The target is an NlpC/P60 domain-containing protein from Pseudomonas.

Target sequence: MKGIADYLSAPYRDGARGPLAFDCYGLVNAVRHEVFGLPLMPSLGGVGRSKLRENTKAYREISAGLEECPPEPGAIASALIGEFLDHVGVVVYLDGQLKVLDTNPGGPRIRTVRDFESRYQRVVYYR

Starting minibinder: NPNSSLSPDDEREFLRQLRKYLKRAKKAGMKNEDIIEQFEKMMSEEEREDLLRILKELDEEEQ

This is the structural model for those sequences.
Amino acid sequence: MKGIADYLSAPYRDGARGPLAFDCYGLVNAVRHEVFGLPLMPSLGGVGRSKLRENTKAYREISAGLEECPPEPGAIASALIGEFLDHVGVVVYLDGQLKVLDTNPGGPRIRTVRDFESRYQRVVYYR
Amino acid sequence: NPNSSLSPDDEREFLRQLRKYLKRAKKAGMKNEDIIEQFEKMMSEEEREDLLRILKELDEEEQ
Repeated sequence: MKGIADYLSAPYRDGARGPLAFDCYGLVNAVRHEVFGLPLMPSLGGVGRSKLRENTKAYREISAGLEECPPEPGAIASALIGEFLDHVGVVVYLDGQLKVLDTNPGGPRIRTVRDFESRYQRVVYYR
Repeated sequence: NPNSSLSPDDEREFLRQLRKYLKRAKKAGMKNEDIIEQFEKMMSEEEREDLLRILKELDEEEQ
């Protein structure tokens, strides 16, 4: 079984779905499935981060099938600008704290939920 | 946007929502430079052109 540390070594690549590289959505989908045993979400083949229309539409369609929740392990952390999807991460429990694992062109990182929320206008979580 | 997979109605709604957000952000005191940076990594080149056009239109309405 993969641990969280394996994802911290994977480089960012726009549109990537793993196993060697991920974009933000690809990482969330992979971690939820491979670490938390949740069903894979649609791959969204070819949709990169630079398509706000398509990313926001896909976010609304996927989240309609999920339940809004507080931050908890396995939850999707969705960062929003107004009604638009900015970024996604996945909530994990690490070193006695709830944290958000995400990736951007600078590579994967993990931050406390509080730190993650301070960087974005609004964050909503989905189970 | 000719490269969008959205229907014409969905395209119009997207642009309306974007304009609505931008108007509120400017009214709240955000500068155009800060708004552009906010969206910088989330937009295609065509979407960035939409953003810049709408910001110019809003600036002209404030005169």

All structures and binding effects described here come from computation rather than experiment.

## Step 1: positions 11 and 26

The binder replacements Glu11→Asp/Lys26→Arg leave the modelled interface about as good as before, so the starting design remains the incumbent. In helix 1, the shorter Asp11 keeps the salt bridge to target Arg53 but no longer packs against it. Position 26 makes no lasting contact in either form.

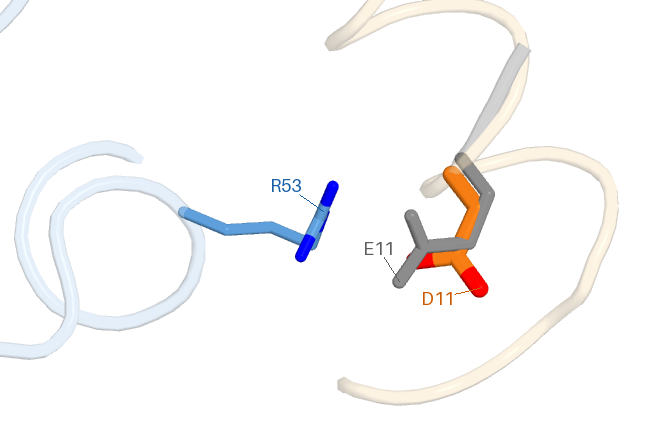
Glu11→Asp beside target Arg53, with the old side chain in gray, the new in orange and the target in blue. The close-ups each come from a single predicted structure, whose polar contacts are dashed; a bond that most other predictions lack is treated as absent in the text.

## Step 2: positions 5 and 17

With Ser5→Gly/Gln17→Met, the modelled interface improves, and both replacements are carried forward. Gln17 hydrogen-bonds to target Arg60, whereas Met17 lies against both Arg60 and Phe84. Gly5 loses a backbone hydrogen bond to target Glu54, which binder Leu6 now touches. Added nonpolar contact plausibly helps, although neither replacement can be credited alone.

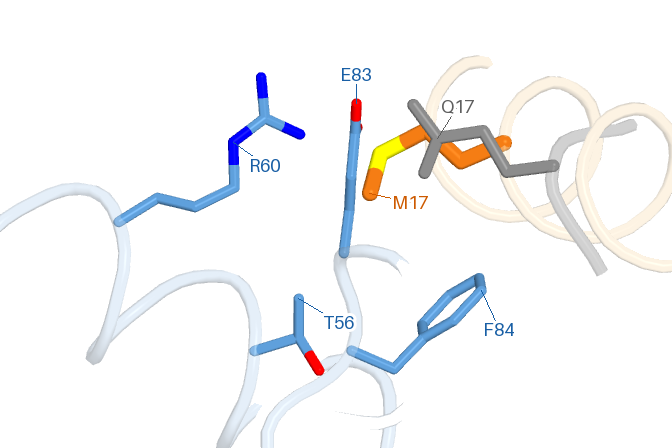
Gln17→Met among target Thr56, Arg60, Glu83 and Phe84.

## Step 3: position 47

The Glu47→Gln variant is predicted to bind far more weakly and is dropped. Glu47, in helix 3, accepts hydrogen bonds from the backbone of target Leu52 and Arg53; with glutamine, no reliable binding pose emerges. Those target residues begin a helix, where exposed NH groups favor an anion, so the lost charge is the likely cause.

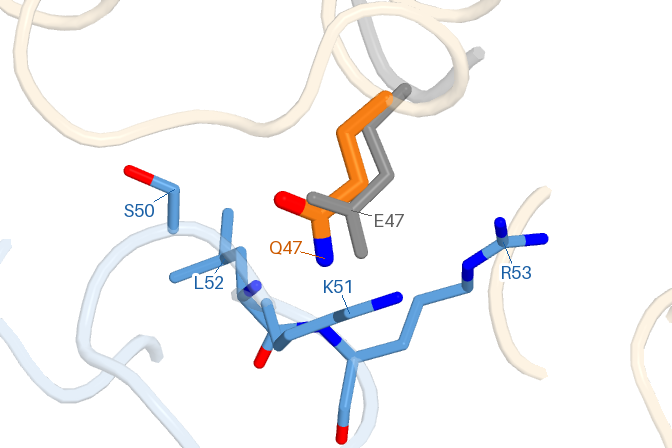
Glu47→Gln overlaid on the earlier pose, with target Ser50 through Arg53.

## Step 4: position 38

Gln38→Met makes little difference to predicted binding, and the incumbent stays. Either side chain reaches from helix 2 to target Ile81, suggesting that this contact gains little from a less polar residue.

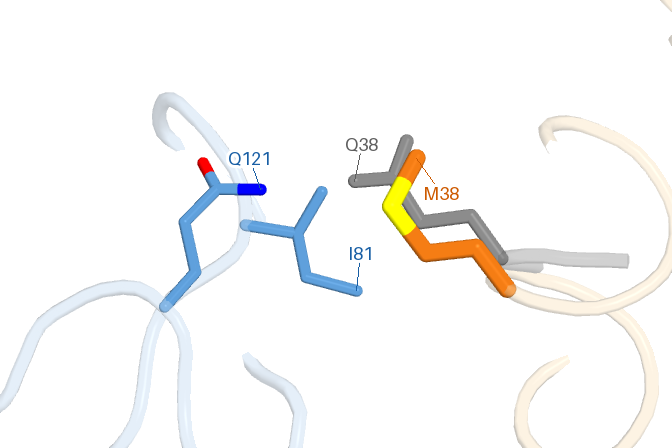
Gln38→Met near target Ile81 and Gln121.

## Step 5: position 44

Ser44→Asp gives a design predicted to bind more tightly, which becomes the incumbent. This loop residue retains its main-chain hydrogen bond with target Ser50 and adds a salt bridge to target Lys51. The carboxylate probably helps by complementing a basic stretch of the target.

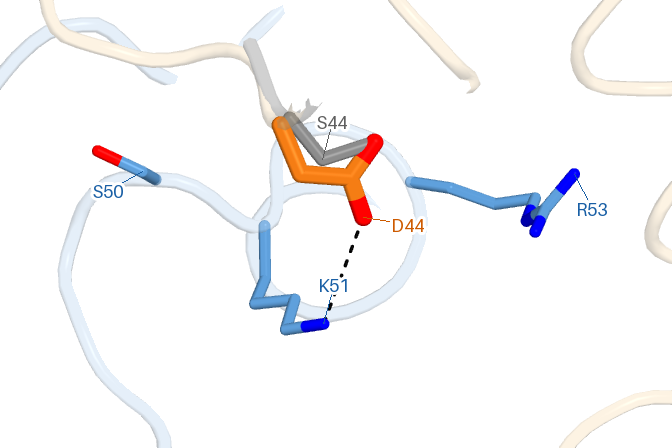
Ser44→Asp with target Ser50, Lys51 and Arg53.

## Step 6: positions 41 and 47

The modelled interface deteriorates sharply with Lys41→Gln/Glu47→Lys, and neither is kept. In the incumbent, the Lys41 backbone bonds to target Ser50, while Glu47 caps the target helix. The variant cannot be placed with confidence. Charge reversal at 47 is the likelier culprit, since merely neutralizing it is so costly.

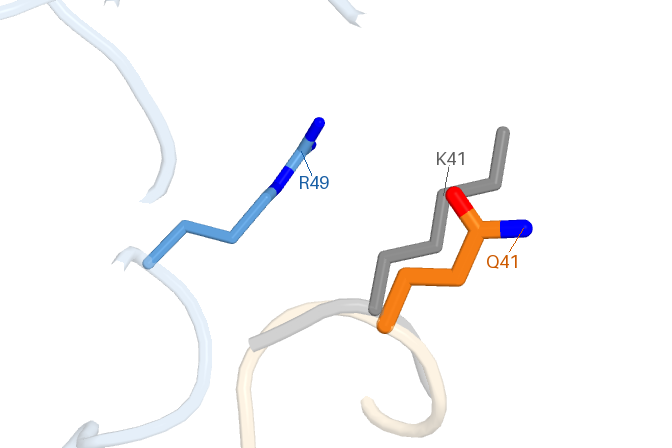
Lys41→Gln overlaid on the earlier pose, beside target Arg49.

## Step 7: positions 10 and 42

Asp10→Glu/Met42→Ile improves the modelled interface, and both join the incumbent. Either acid at 10 forms a salt bridge with target Lys57. Like methionine, Ile42 in the loop touches target Leu52 and Asp86 and bonds to the Leu52 backbone, but it loses contact with target Ile81 and a backbone bond to Lys51. These contacts do not explain the gain.

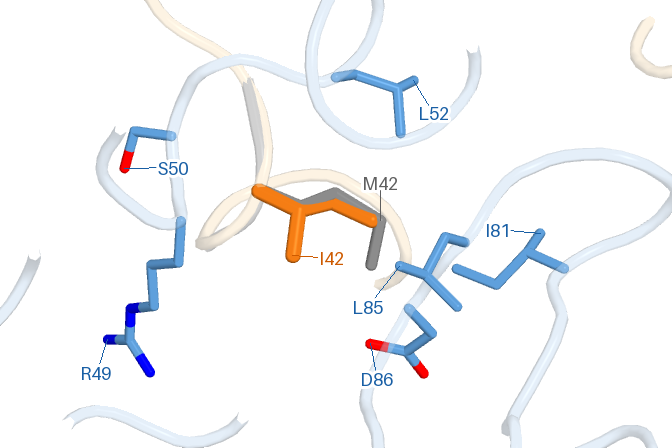
Met42→Ile among target residues including Leu52, Ile81 and Asp86.

## Step 8: positions 15 and 47

After Leu15→Ile/Glu47→Leu, the design is predicted to bind much more weakly and is set aside. Position 15 only grazes target Arg53 either way. Leu47 still touches target Leu52 but cannot reproduce glutamate's hydrogen bonds or its salt bridge to Arg53, and backbone bonds from binder Lys41 and Ile42 disappear too. Binder Glu46 pairs with Arg53 instead, apparently a poor substitute.

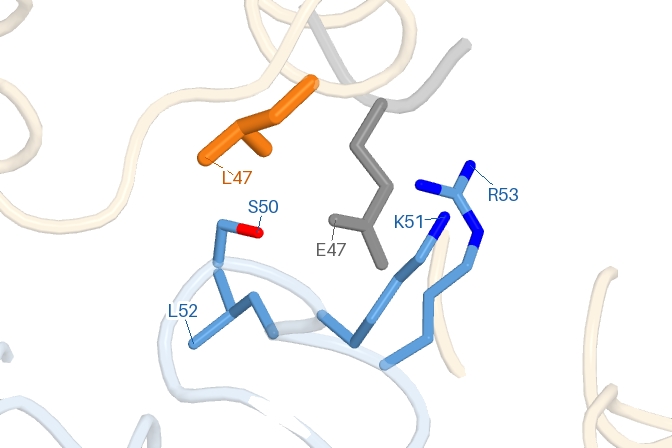
Glu47→Leu facing target Ser50 through Arg53.

## Step 9: positions 24 and 42

Predicted binding is essentially unchanged by Arg24→Gly/Ile42→Val, so the incumbent holds. Position 24 has no persistent partner on the target. Val42 preserves the packing against target Leu52 and Asp86, suggesting that a smaller β-branched side chain suffices.

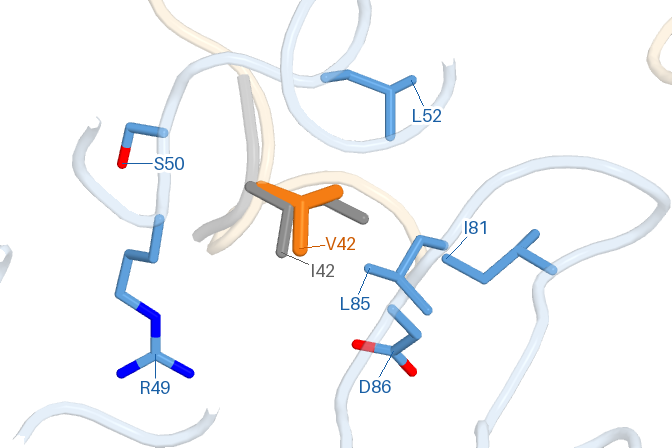
Ile42→Val among target residues including Leu52, Ile81 and Asp86.

## Step 10: position 42

With Ile42→Tyr, the modelled interface deteriorates greatly, and isoleucine stays. Tyrosine gains a hydrogen bond to target Asp86 and keeps the backbone bond to target Leu52, but no longer packs against that leucine. The ring seems too bulky to sit where the aliphatic side chains do.

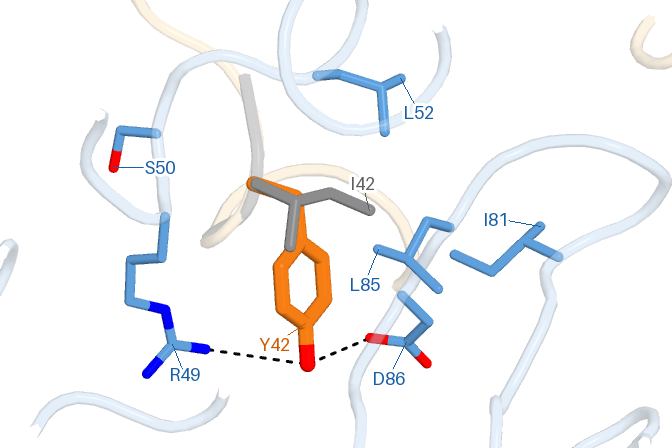
Ile42→Tyr among target residues including Leu52, Leu85 and Asp86.

## Step 11: positions 18 and 44

Leu18→Pro/Asp44→Phe yields a variant predicted to bind far more weakly; it is discarded. In the incumbent, Leu18 rests on target Phe84 and Asp44 pairs with target Lys51, whereas the variant has no dependable pose. Proline may disrupt helix 1, and phenylalanine cannot form the salt bridge. Either could be responsible.

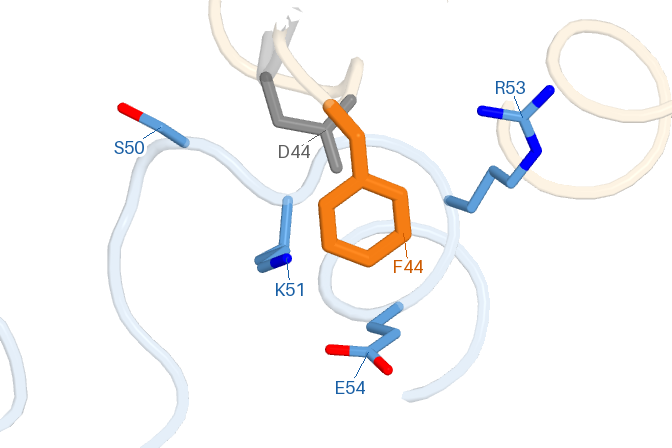
Asp44→Phe overlaid on the earlier pose, with target Ser50, Lys51, Arg53 and Glu54.

## Step 12: position 47

Glu47→Tyr makes the modelled interface deteriorate severely and is not adopted. No convincing bound arrangement remains. A large, neutral phenol presumably cannot replace a carboxylate that engages both the backbone of target Leu52 and Arg53 and the arginine's charge.

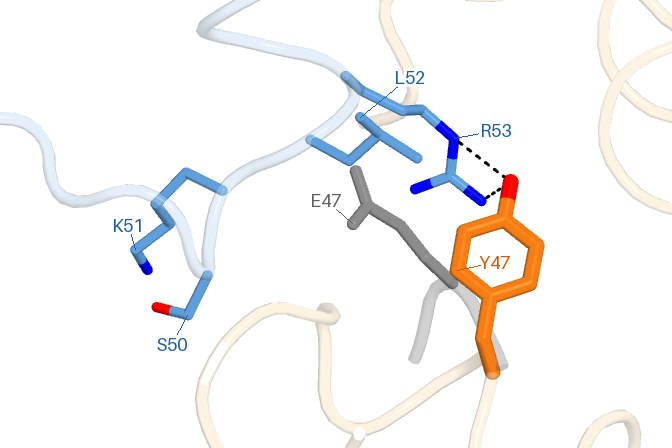
Glu47→Tyr with target Ser50 through Arg53.

## Step 13: positions 11 and 15

The design carrying Glu11→Arg/Leu15→Gln is predicted to bind much more weakly, leaving the incumbent in place. Glu11 forms a salt bridge with target Arg53, which Leu15 merely brushes; the variant's pose is uncertain. Repulsion between arginines is a plausible cause, though Gln15 may contribute.

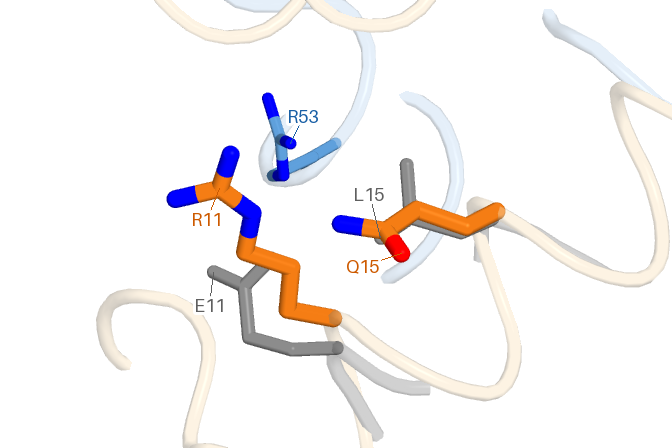
Glu11→Arg/Leu15→Gln overlaid on the earlier pose, near target Arg53.

## Step 14: positions 4 and 11

The modelled interface deteriorates with Ser4→Glu/Glu11→Arg, and the pair is dropped. Position 4 loses its marginal contact with target Arg53 and Glu54. Probably more important, Arg11 turns the salt bridge with Arg53 into a close approach of like charges, and binder Asp50 also loses its bridge to that residue.

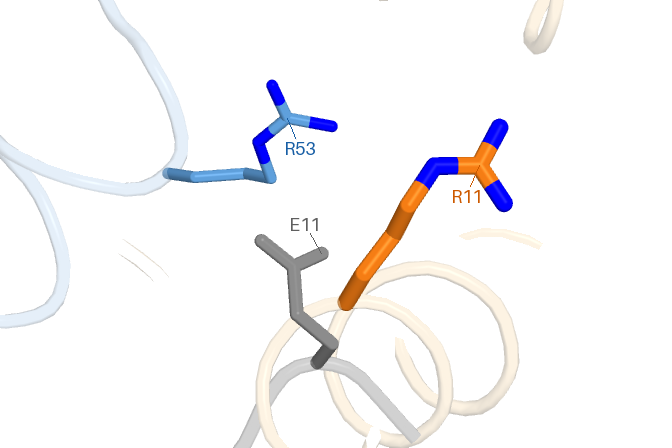
Glu11→Arg beside target Arg53.

## Step 15: positions 39 and 41

With Phe39→Gln/Lys41→Phe, the binder is predicted to bind far more weakly, and the incumbent stands. Phe39, in helix 2, nestles against target Leu52, Ile81 and Phe84, whereas Gln39 makes no stable contact. Phe41 takes over that patch in a shifted pose, but the hydrogen bonds from position 41 to target Ser50 and from binder Tyr21 to target Gln121 are lost. The ring apparently needs to come from position 39.

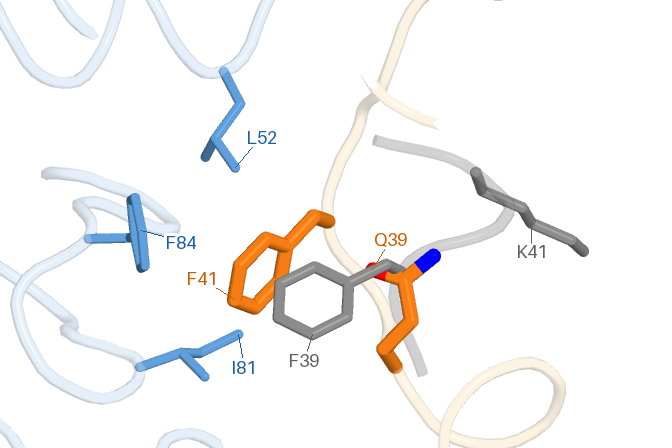
Phe39→Gln/Lys41→Phe at target Leu52, Ile81 and Phe84, with the old binder overlaid on the new pose.

## Step 16: positions 17 and 47

Under Met17→Leu/Glu47→Leu, the modelled interface deteriorates steeply; neither is retained. Leu17 touches target Phe84 but loses target Arg60. Leu47 again forfeits glutamate's polar bonds while binder Glu46 pairs with target Arg53. The resemblance to step 8 points to position 47, without clearing Leu17.

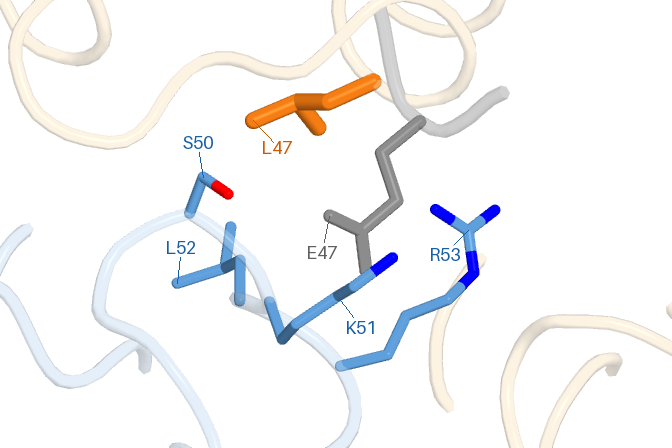
Glu47→Leu alongside target Ser50 through Arg53.

## Step 17: position 11

Glu11→Arg alone gives a design predicted to bind far more weakly, and it is rejected. A positive charge replaces the acid beside target Arg53, and a new bridge from binder Glu46 to Arg53 does not appear to compensate. This isolates Arg11 as harmful, probably through repulsion. The contacts leave unclear why the loss is milder in step 14.

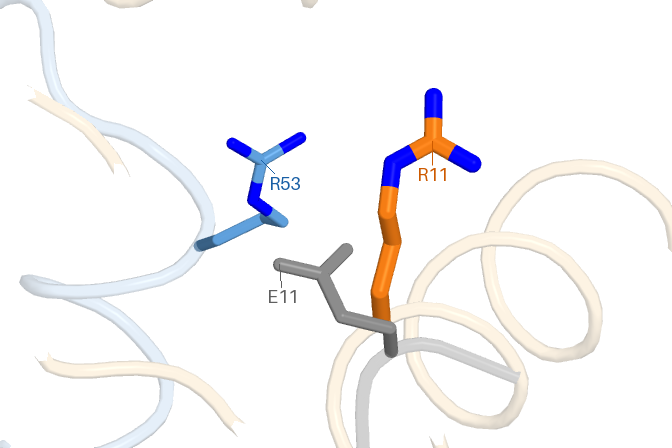
Glu11→Arg next to target Arg53.

## What the predictions favor

The best design carries Ser5→Gly/Asp10→Glu/Gln17→Met/Met42→Ile/Ser44→Asp. Its interface is confidently modelled, and it is predicted to bind far more tightly than the starting design.

Final minibinder: NPNSGLSPDEEREFLRMLRKYLKRAKKAGMKNEDIIEQFEKIMDEEEREDLLRILKELDEEEQ

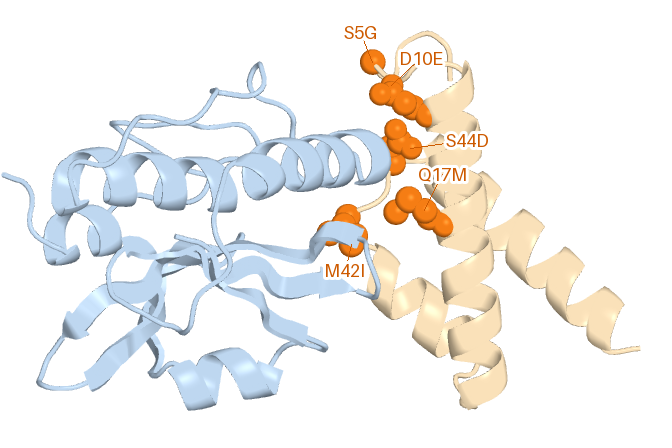
The final complex, with the target in pale blue, the binder in pale orange and side chains that differ from the start as orange spheres.

The predictions favor acidic side chains facing the target's basic residues. Binder Glu47 appears central, capping the target helix at Leu52 and Arg53, and every variant lacking it fares far worse. Position 11 suits either glutamate or aspartate opposite target Arg53, which binder Asp50 also engages. Binder Asp44 and Glu10 pair with target Lys51 and Lys57, respectively.

They also favor nonpolar cover for target Leu52, Ile81 and Phe84, supplied by binder Phe39 together with Phe14, Met17, Leu18 and Tyr21. The binder loop from 41 to 44 adds backbone hydrogen bonds and does best with a compact isoleucine or valine at 42.

The models argue against a neutral or positive residue at 47, arginine at 11 and tyrosine at 42. On the evidence of paired replacements only, they also disfavor moving the aromatic ring from 39 to 41, and combining proline at 18 with phenylalanine at 44.